# Editing a nanobody against prefoldin subunit beta

An arginine sits among hydrophobic side chains, glutamines and glutamates on the helical face this nanobody addresses. The target is prefoldin subunit beta from a Candidatus Aenigmatarchaeota archaeon, possibly just one domain of it. All structures and binding effects here are computed rather than measured, and may be mistaken.

Target: MTDDVQQLIAQAQSYQQQFQSIITQRETLKLQQLEIKKALEELEKTNEDTVYKISGPILIKTSKSDVKKELTEKSELISARLRTLEKSERLVKEKIEELRRKLEGGSEAGG

Starting nanobody: QVQLVESGGGLVQPGRSLRLSCAASGYTVSRRAMAWYRQAPGKQRELVASILPSGRTNYADSVKGRFTISRDNGKNTVYLQMNSLKPEDTAVYYCNVLLEGYWGQGTQVTVSS

Predicted structure:
């Protein structure tokens, strides 16, 4: 067994750990953004001027308009973070694809 | 559309054996580098074994000599034969294409007296 294959596997494990971290963060943020979108949709359905939000172990009574503003701002922050993660994901994915091609026999026979 | 389904886990005593199976649909396992990973509670997921399209295999040091990865191209299935199991092998085991970032539910292996 050649050291080159073992070195490629070790390098691949390192990039896969980085990729997994990026994917986990991205999926968490996407879920948060989806929940914000659903909450904003529900806010449009209600005629109530006040709602409750969870703050740690308590519920806080707050205005519908303040919650709508807060959720919109949070969604914008999540979108900015998602763009950064997508750039990182693309770069790591390109490295992973390069390594995968080498491991799956795409490159040279050699000397 | 691509699915990998792990099976074969269970509760066994130390020193015993289990064979895990990974049935694939939506792509051909013989054309991909396939791998088994495991994750114990509170630990990061680690690569346990891999098999390349060429048939070459690689193993984590902690399982060398005890575990064997193989595949049956006719059944489009990858296997992990786990012999001489130890309590430290307790984990959820996942099958995946090597270097993929998306994971299924896995199959639980518990090694305990």
């Amino acid at each position: 067994m050649t050291d080159d294959v073992q070195q490629l596997i070790a390098q691949a494990q390192s990039y896969q750990q980085q990729f997994q971290s990026i994917i986990t963060q991205r999926e968490t943020l996407k879920l948060q953004q989806l929940e914000i979108k659903k909450a904003l949709e529900e806010l449009e359905k209600t005629n109530e001027d006040t709602v409750y939000k969870i703050s740690g172990p308590i519920l806080i009574k707050t205005s519908k308009s303040d919650v709508k503003k807060e959720l919109t701002e949070k969604s914008e922050l999540i979108s900015a973070r998602l763009r950064t993660l997508e750039k990182s994901e693309r770069l790591v994915k390109e490295k992973i694809e390069e390594l995968r091609r080498k491991l799956e026999g795409g490159s040279e026979a050699g000397g | 559309q691509v699915q990998l389904v792990e099976s074969g886990g269970g509760l066994v005593q130390p020193g015993r054996s289990l064979r895990l199976s990974c049935a694939a649909s939506g792509y051909t396992v013989s054309r991909r580098a396939m791998a088994w990973y495991r994750q114990a509670p509170g630990k990061q997921r680690e690569l346990v074994a891999s098999i390349l399209p060429s048939g070459r295999t690689n193993y984590a040091d902690s399982v060398k000599g005890r575990f064997t990865i193989s595949r049956d191209n006719g059944k489009n299935t990858v296997y992990l034969q786990m012999n001489s199991l130890k309590p430290e092998d307790t984990a959820v085991y996942y099958c995946n294409v090597l270097l993929e970032g998306y994971w299924g539910q896995g199959t639980q292996v518990t090694v305990s007296s």

Numbering is sequential along each chain, with no antibody scheme applied. Edits are always in the binder, and each variant is built on the incumbent, the best design so far.

## R31K and L52F

The binder's Arg31 (CDR1) grazes target Glu104, and its Leu52 (CDR2) rests against target Leu103. Flag on the pair: predicted affinity loss. The variant has no reliable pose, so contacts cannot say which edit matters. The starting design stays.

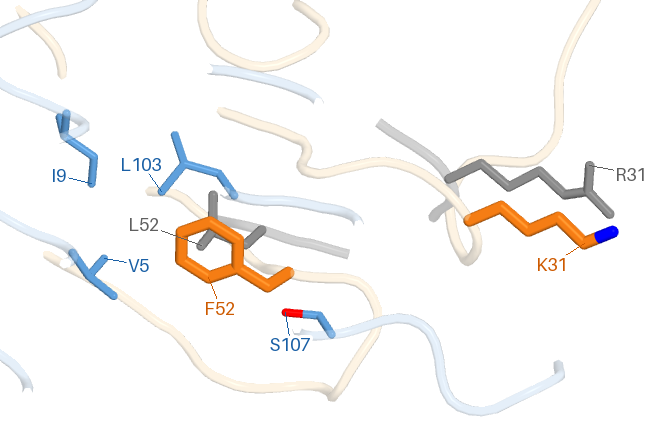
L52F and R31K with target Val5, Ile9, Leu103 and Ser107; close-ups show old side chains gray, new ones orange and target residues blue. These views use one predicted model apiece and draw its polar contacts as dashes; some don't hold up in repeat predictions, and the text doesn't count them.

## V97I, L98R and Y102S

In the binder's CDR3, Val97 brushes target Arg100, Leu98 brushes target Ile9, Arg100 and Leu103, and Tyr102 has no consistent partner. Against this target, the set is predicted to be unfavorable and is dropped. No dependable pose emerges. A new positive charge near target Arg100 may contribute, but this is untested.

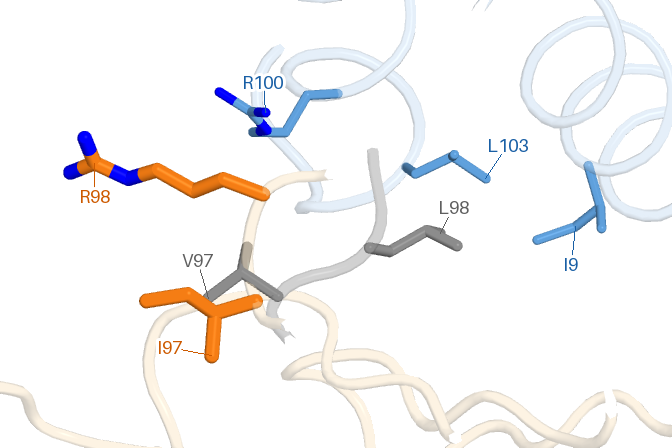
L98R and V97I, laid onto the earlier pose, with target Ile9, Arg100 and Leu103.

## V97R and L99F

Binder Val97 only skims target Arg100. Binder Leu99, also in CDR3, lies against target Ala12, Ile96 and Arg100, with a backbone hydrogen bond to the last. With these edits, the predicted verdict is improvement, and the variant becomes the incumbent.

Binder Arg97 lies along target Arg100 despite their like charges and forms a salt bridge with target Glu104, taking over from binder Arg32. Binder Phe99 keeps the backbone bond and meets target Ile9, Ala12 and Gln13. Either the relocated salt bridge or the broad ring could account for the gain.

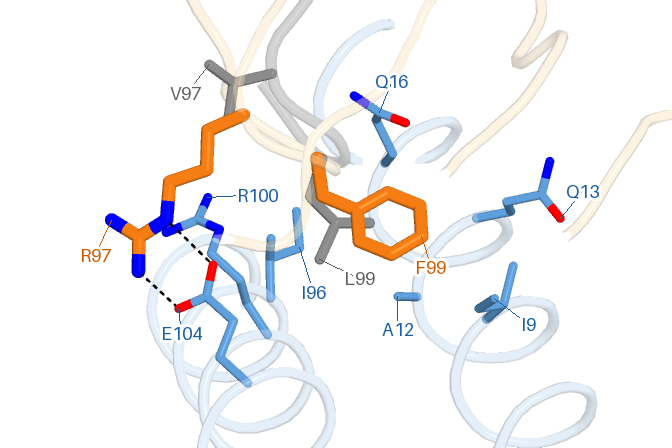
L99F and V97R with target Ile9, Ala12, Gln13, Ile96, Arg100 and Glu104.

## R31K, R97V and F99L

Binder Arg31 grazes target Glu104 and Glu108, Arg97 bridges to target Glu104, and Phe99 covers target Ile9, Ala12 and Gln13. By the model's reckoning, this variant binds more weakly than the incumbent, which stays.

Binder Lys31 remains peripheral, Leu99 turns toward target Ile96, and Arg32 resumes the salt bridge. Undoing the previous edits probably explains the loss.

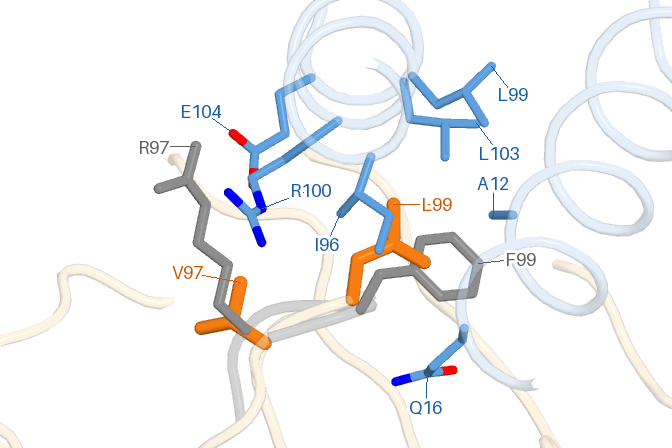
F99L and R97V with target Ala12, Ile96, Leu99, Arg100 and Glu104.

## R97V and F99G

These edits replace the binder's Arg97, paired with target Glu104, and its ring beside target Ile9 and Ala12. Flag on the pair: predicted affinity about unchanged, so the incumbent stays.

Binder Val97 touches target Arg100, Gly99 makes only faint contacts, and Arg32 again pairs with target Glu104. The contacts do not explain why losing the ring costs so little.

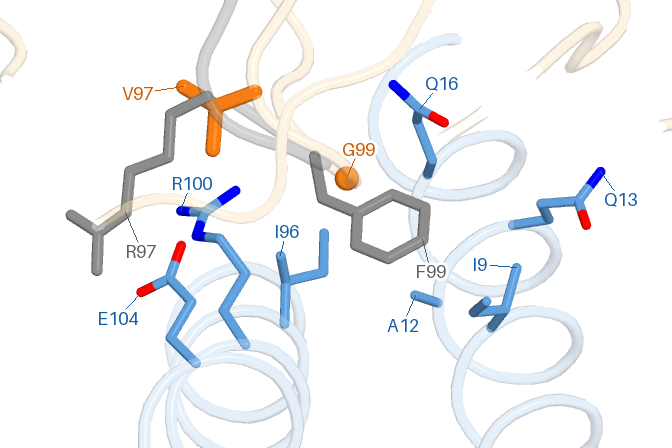
F99G and R97V with target Ile9, Ala12, Gln13, Arg100 and Glu104.

## P53K, L98I and G101L

Binder Pro53 (CDR2) leans on target Glu104, Leu98 makes a backbone hydrogen bond to target Arg100, and Gly101 (CDR3) has no lasting contact. The set is predicted to be favorable and is carried forward.

The pose shifts. Binder Lys53 stays against target Glu104, while Ile98 keeps the bond and adds target Leu103. Binder Leu101 settles among target Gln16, Phe19, Lys93 and Ile96. Covering that largely nonpolar patch is a plausible benefit, though no edit is isolated.

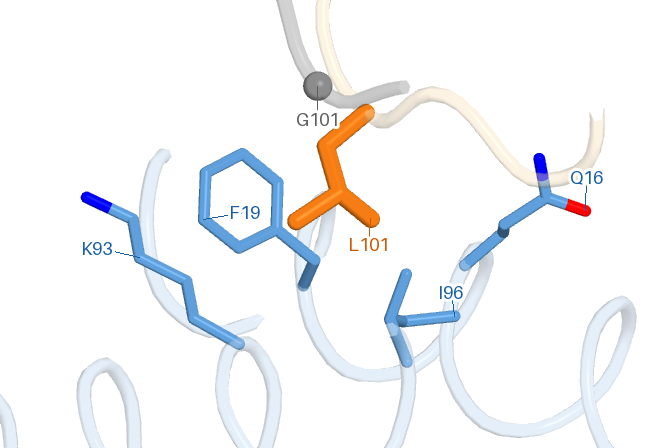
G101L with target Gln16, Phe19, Lys93 and Ile96.

## S54A, N58H and L101F

In the binder's CDR2, Ser54 has no regular partner and Asn58 skims target Val5, Gln6 and Ile9. Binder Leu101 occupies the patch at target Phe19. If these edits are introduced, the expected verdict is impairment, so they are left out.

Binder Ala54 stays free, and His58 meets target Val5 and Ile9. Binder Phe101 trades target Gln16 for Glu97, while binder Tyr102 loses target Phe19. The rigid ring may fit this patch less well than leucine.

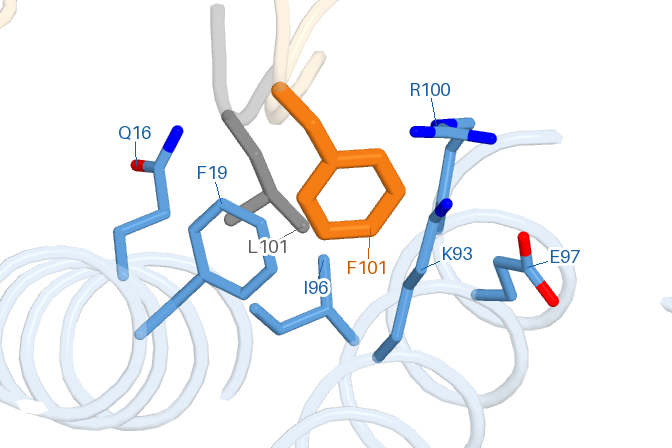
L101F with target Gln16, Phe19, Lys93, Ile96 and Glu97.

## R97V and F99L

Binder Arg97 now pairs with target Glu97. Binder Phe99 spans both target helices, from Leu8, Ile9 and Ala12 to Ile96, Leu99, Arg100 and Leu103. The model rates this variant a far weaker binder than the incumbent, and it is dropped.

The pose moves, the bridge to target Glu97 disappears, and binder Leu99 misses target Leu8, Ile9 and Ile96. Lost charge pairing and reduced coverage probably both count.

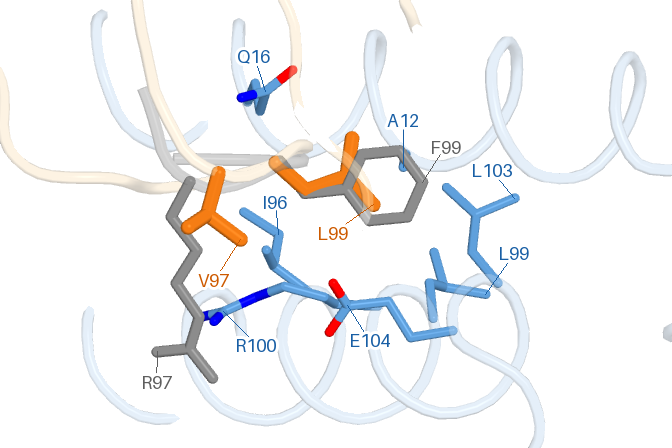
F99L and R97V with target Ala12, Ile96, Leu99, Arg100 and Leu103.

## N58L and E100A

Binder Asn58 lightly touches target Val5, Gln6 and Ile9. Binder Glu100 (CDR3) forms a salt bridge with target Arg100 and a backbone hydrogen bond to target Gln16. Flag on the pair: predicted affinity gain. This variant is the new incumbent.

Binder Leu58 only grazes target Val5 and Leu103, and Ala100 keeps the backbone bond without the bridge. No new contact explains the gain. One possibility is that the bridge never repaid the cost of stripping water from the charges.

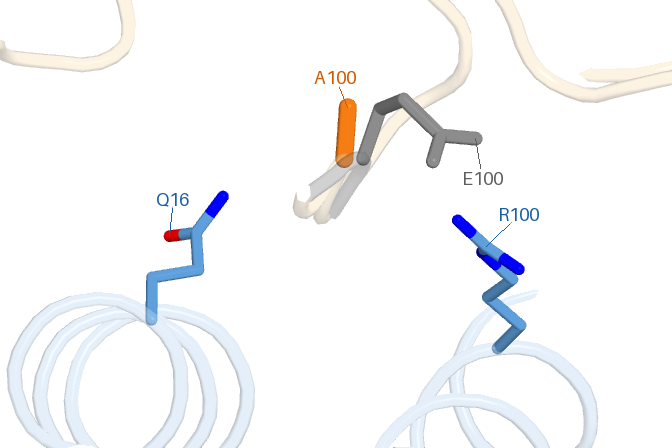
E100A with target Gln16 and Arg100.

## L52I and F99L

Binder Leu52 rests on target Leu103 and Glu104, and Phe99 reaches from target Ile9 to Leu103. The pair is predicted to be strongly unfavorable and is discarded.

In a shifted pose, binder Ile52 hardly reaches target Leu103, Leu99 loses target Ile9, and Arg97 loses its salt bridge. Both edits preserve hydrophobicity, so shape probably matters here.

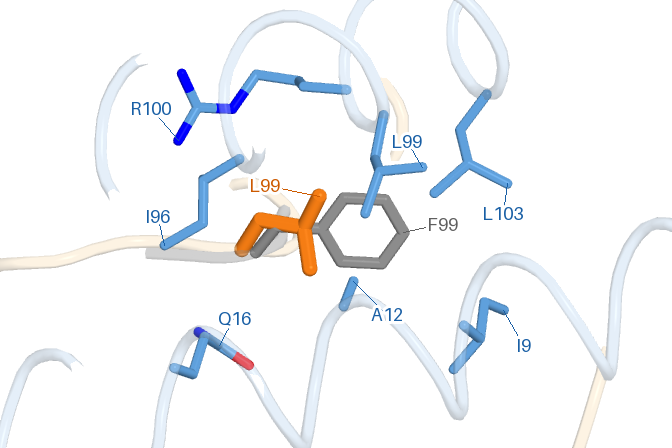
F99L with target Ile9, Ala12, Ile96, Leu99, Arg100 and Leu103.

## R97L and L101N

Binder Arg97 pairs with target Glu97, and Leu101 contacts target Gln16, Phe19, Val92, Lys93 and Ile96. With these edits, the predicted verdict is severe impairment, and the incumbent stays.

Binder Leu97 finds no stable partner, and Asn101 leaves the patch to hydrogen-bond with target Gln20. That bond seems a poor exchange for nonpolar burial and a salt bridge.

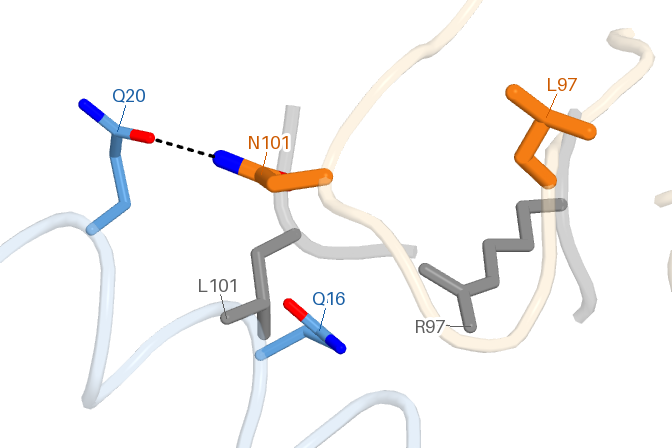
L101N and R97L with target Gln16 and Gln20, the old binder laid onto the new pose.

## K53Y and A100L

Binder Lys53 lies against target Glu104 and makes a backbone hydrogen bond to it, while Ala100 bonds through its backbone to target Gln16. By the model's reckoning, this variant binds far more weakly than the incumbent, which stays.

The pose shifts. Binder Tyr53 touches target Glu104 without the bond, and Leu100 adds no contact. Losing a positive charge near the glutamate may hurt, as may the extra bulk.

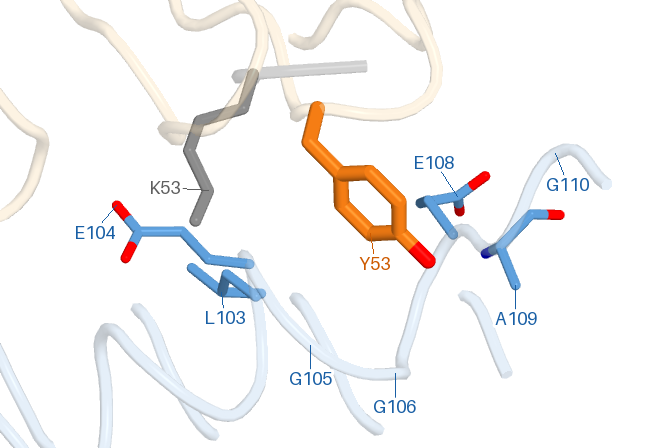
K53Y with target Leu103, Glu104, Gly105 and Glu108.

## R97Y and F99I

Binder Arg97 contacts target Glu97 and Arg100, and Phe99 lies across both helices. Flag on the pair: large predicted affinity loss. Neither edit is kept.

The binder repositions. Its Tyr97 touches target Arg100 but cannot form a salt bridge, and its Ile99 falls short of target Ile9. Charge and reach are again the likely deficits.

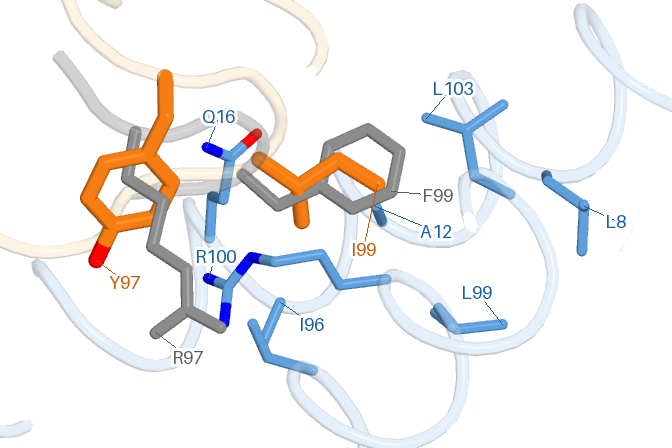
F99I and R97Y with target Ala12, Ile96, Leu99, Arg100 and Leu103.

## R32T, A33D and Y102L

Binder Arg32 and Ala33 (CDR1) brush target Glu104. Binder Tyr102 lies against target Phe19 and Lys93, hydrogen-bonding to the lysine. The set is predicted to be strongly unfavorable and is dropped.

No trustworthy pose results, so reasons are speculative. CDR1 turns more negative beside a glutamate, and leucine lacks tyrosine's ring and hydroxyl.

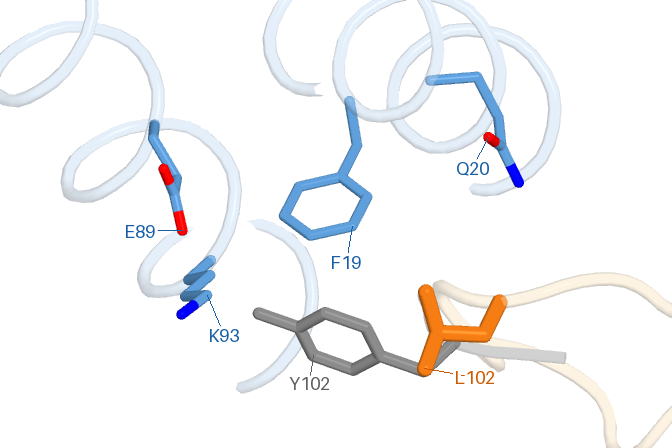
Y102L with target Phe19, Gln20, Glu89 and Lys93.

## R97S, F99Y and Y102R

Binder Arg97 pairs with target Glu97, Phe99 covers the patch around target Ala12, and Tyr102 meets target Phe19 and Lys93. If these edits are introduced, the expected verdict is severe impairment, so the incumbent stays.

In a rearranged pose, binder Ser97 makes a backbone bond to target Gln16, and Arg102 has no firm contact. Binder Tyr99 leaves target Ile9 and Ala12 and hydrogen-bonds to target Glu104, perhaps because its hydroxyl needs a polar partner.

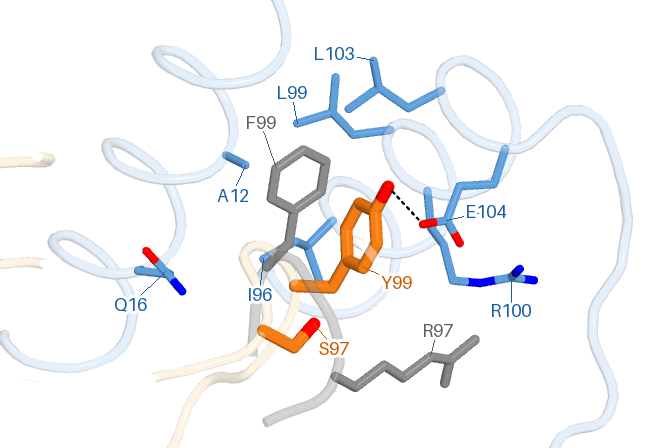
F99Y and R97S with target Ala12, Ile96, Arg100, Leu103 and Glu104.

## R97V and F99G

The edits again remove binder Arg97 and Phe99, which now engage target Glu97 and the nonpolar faces of both helices. The model rates the variant a weaker binder than the incumbent, and it is dropped.

The pose changes, binder Val97 touches target Arg100, and Gly99 retains only the backbone bond. This pair was roughly neutral earlier, so the residues' value probably depends on the surrounding design. The contacts do not explain why glycine costs less than leucine.

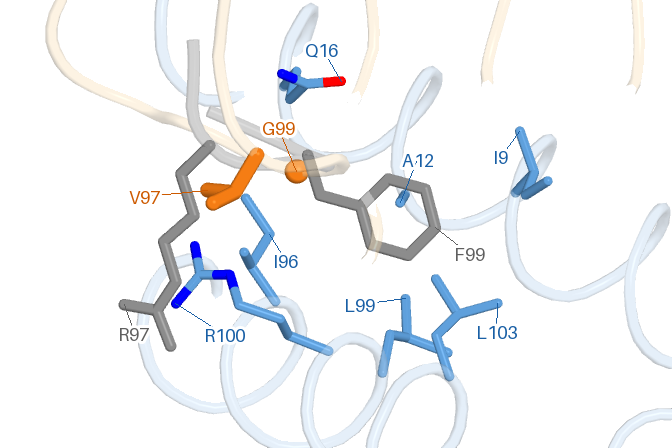
F99G and R97V with target Ile9, Ala12, Ile96, Leu99, Arg100 and Leu103.

## L52I and L101Y

Binder Leu52 touches target Leu103 and Glu104, and Leu101 sits among target Gln16, Phe19, Val92, Lys93 and Ile96. Flag on the pair: large predicted affinity loss. The incumbent stays.

The pose shifts, and binder Ile52 meets target Val5 and Leu103. Binder Tyr101 hydrogen-bonds to target Glu97 and the backbone of target Lys93, but loses Gln16 and Val92. Like phenylalanine, it may be too bulky here.

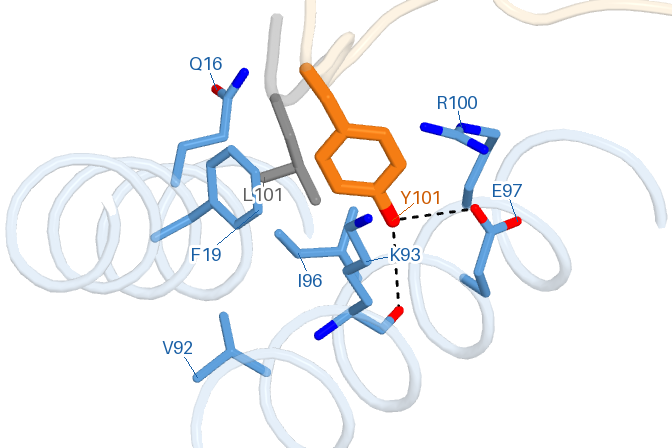
L101Y with target Gln16, Phe19, Val92, Lys93, Ile96 and Glu97.

## The resulting design

The overall best carries P53K, N58L, V97R, L98I, L99F, E100A and G101L. It is predicted to bind far better than the start, with moderate confidence in its interface.

Final nanobody: QVQLVESGGGLVQPGRSLRLSCAASGYTVSRRAMAWYRQAPGKQRELVASILKSGRTLYADSVKGRFTISRDNGKNTVYLQMNSLKPEDTAVYYCNRIFALYWGQGTQVTVSS

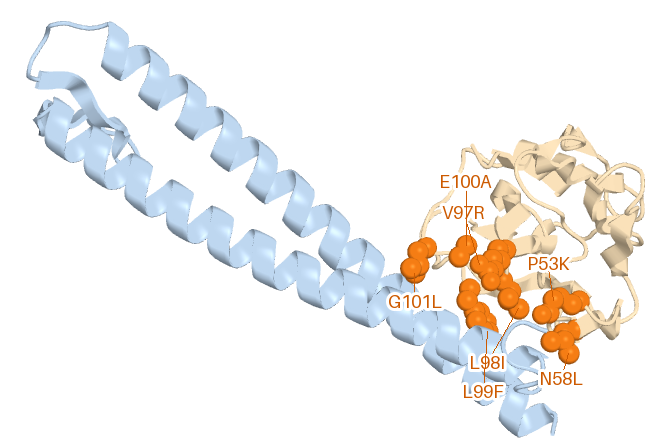
The final complex, with the target pale blue, the binder pale orange and side chains that differ from the start as orange spheres.

## What this target wants

The predictions favor a CDR3 lying across both helices, though edits came in groups and individual roles are inferred. Binder position 99 suits phenylalanine, reaching from target Ile9 and Ala12 to Ile96 and Leu103. Position 101 suits leucine against target Phe19, Val92 and Ile96. Arginine at 97 pairs with target Glu97, and tyrosine at 102 engages target Phe19 and Lys93.

Backbone hydrogen bonds tie binder Ile98 and Phe99 to target Arg100, and binder Ala100 to target Gln16. A small side chain suffices at binder position 100, with no salt bridge needed. The binder's Leu52 and Lys53 cover target Leu103 and Glu104, while its framework Gln44 and Leu47 meet the other helix.

The predictions disfavor aromatic or polar residues at binder position 101, isoleucine at 52, and replacing Tyr102. In the final pose they also disfavor losing Arg97 together with Phe99, even when another hydrophobic residue stands in for the ring.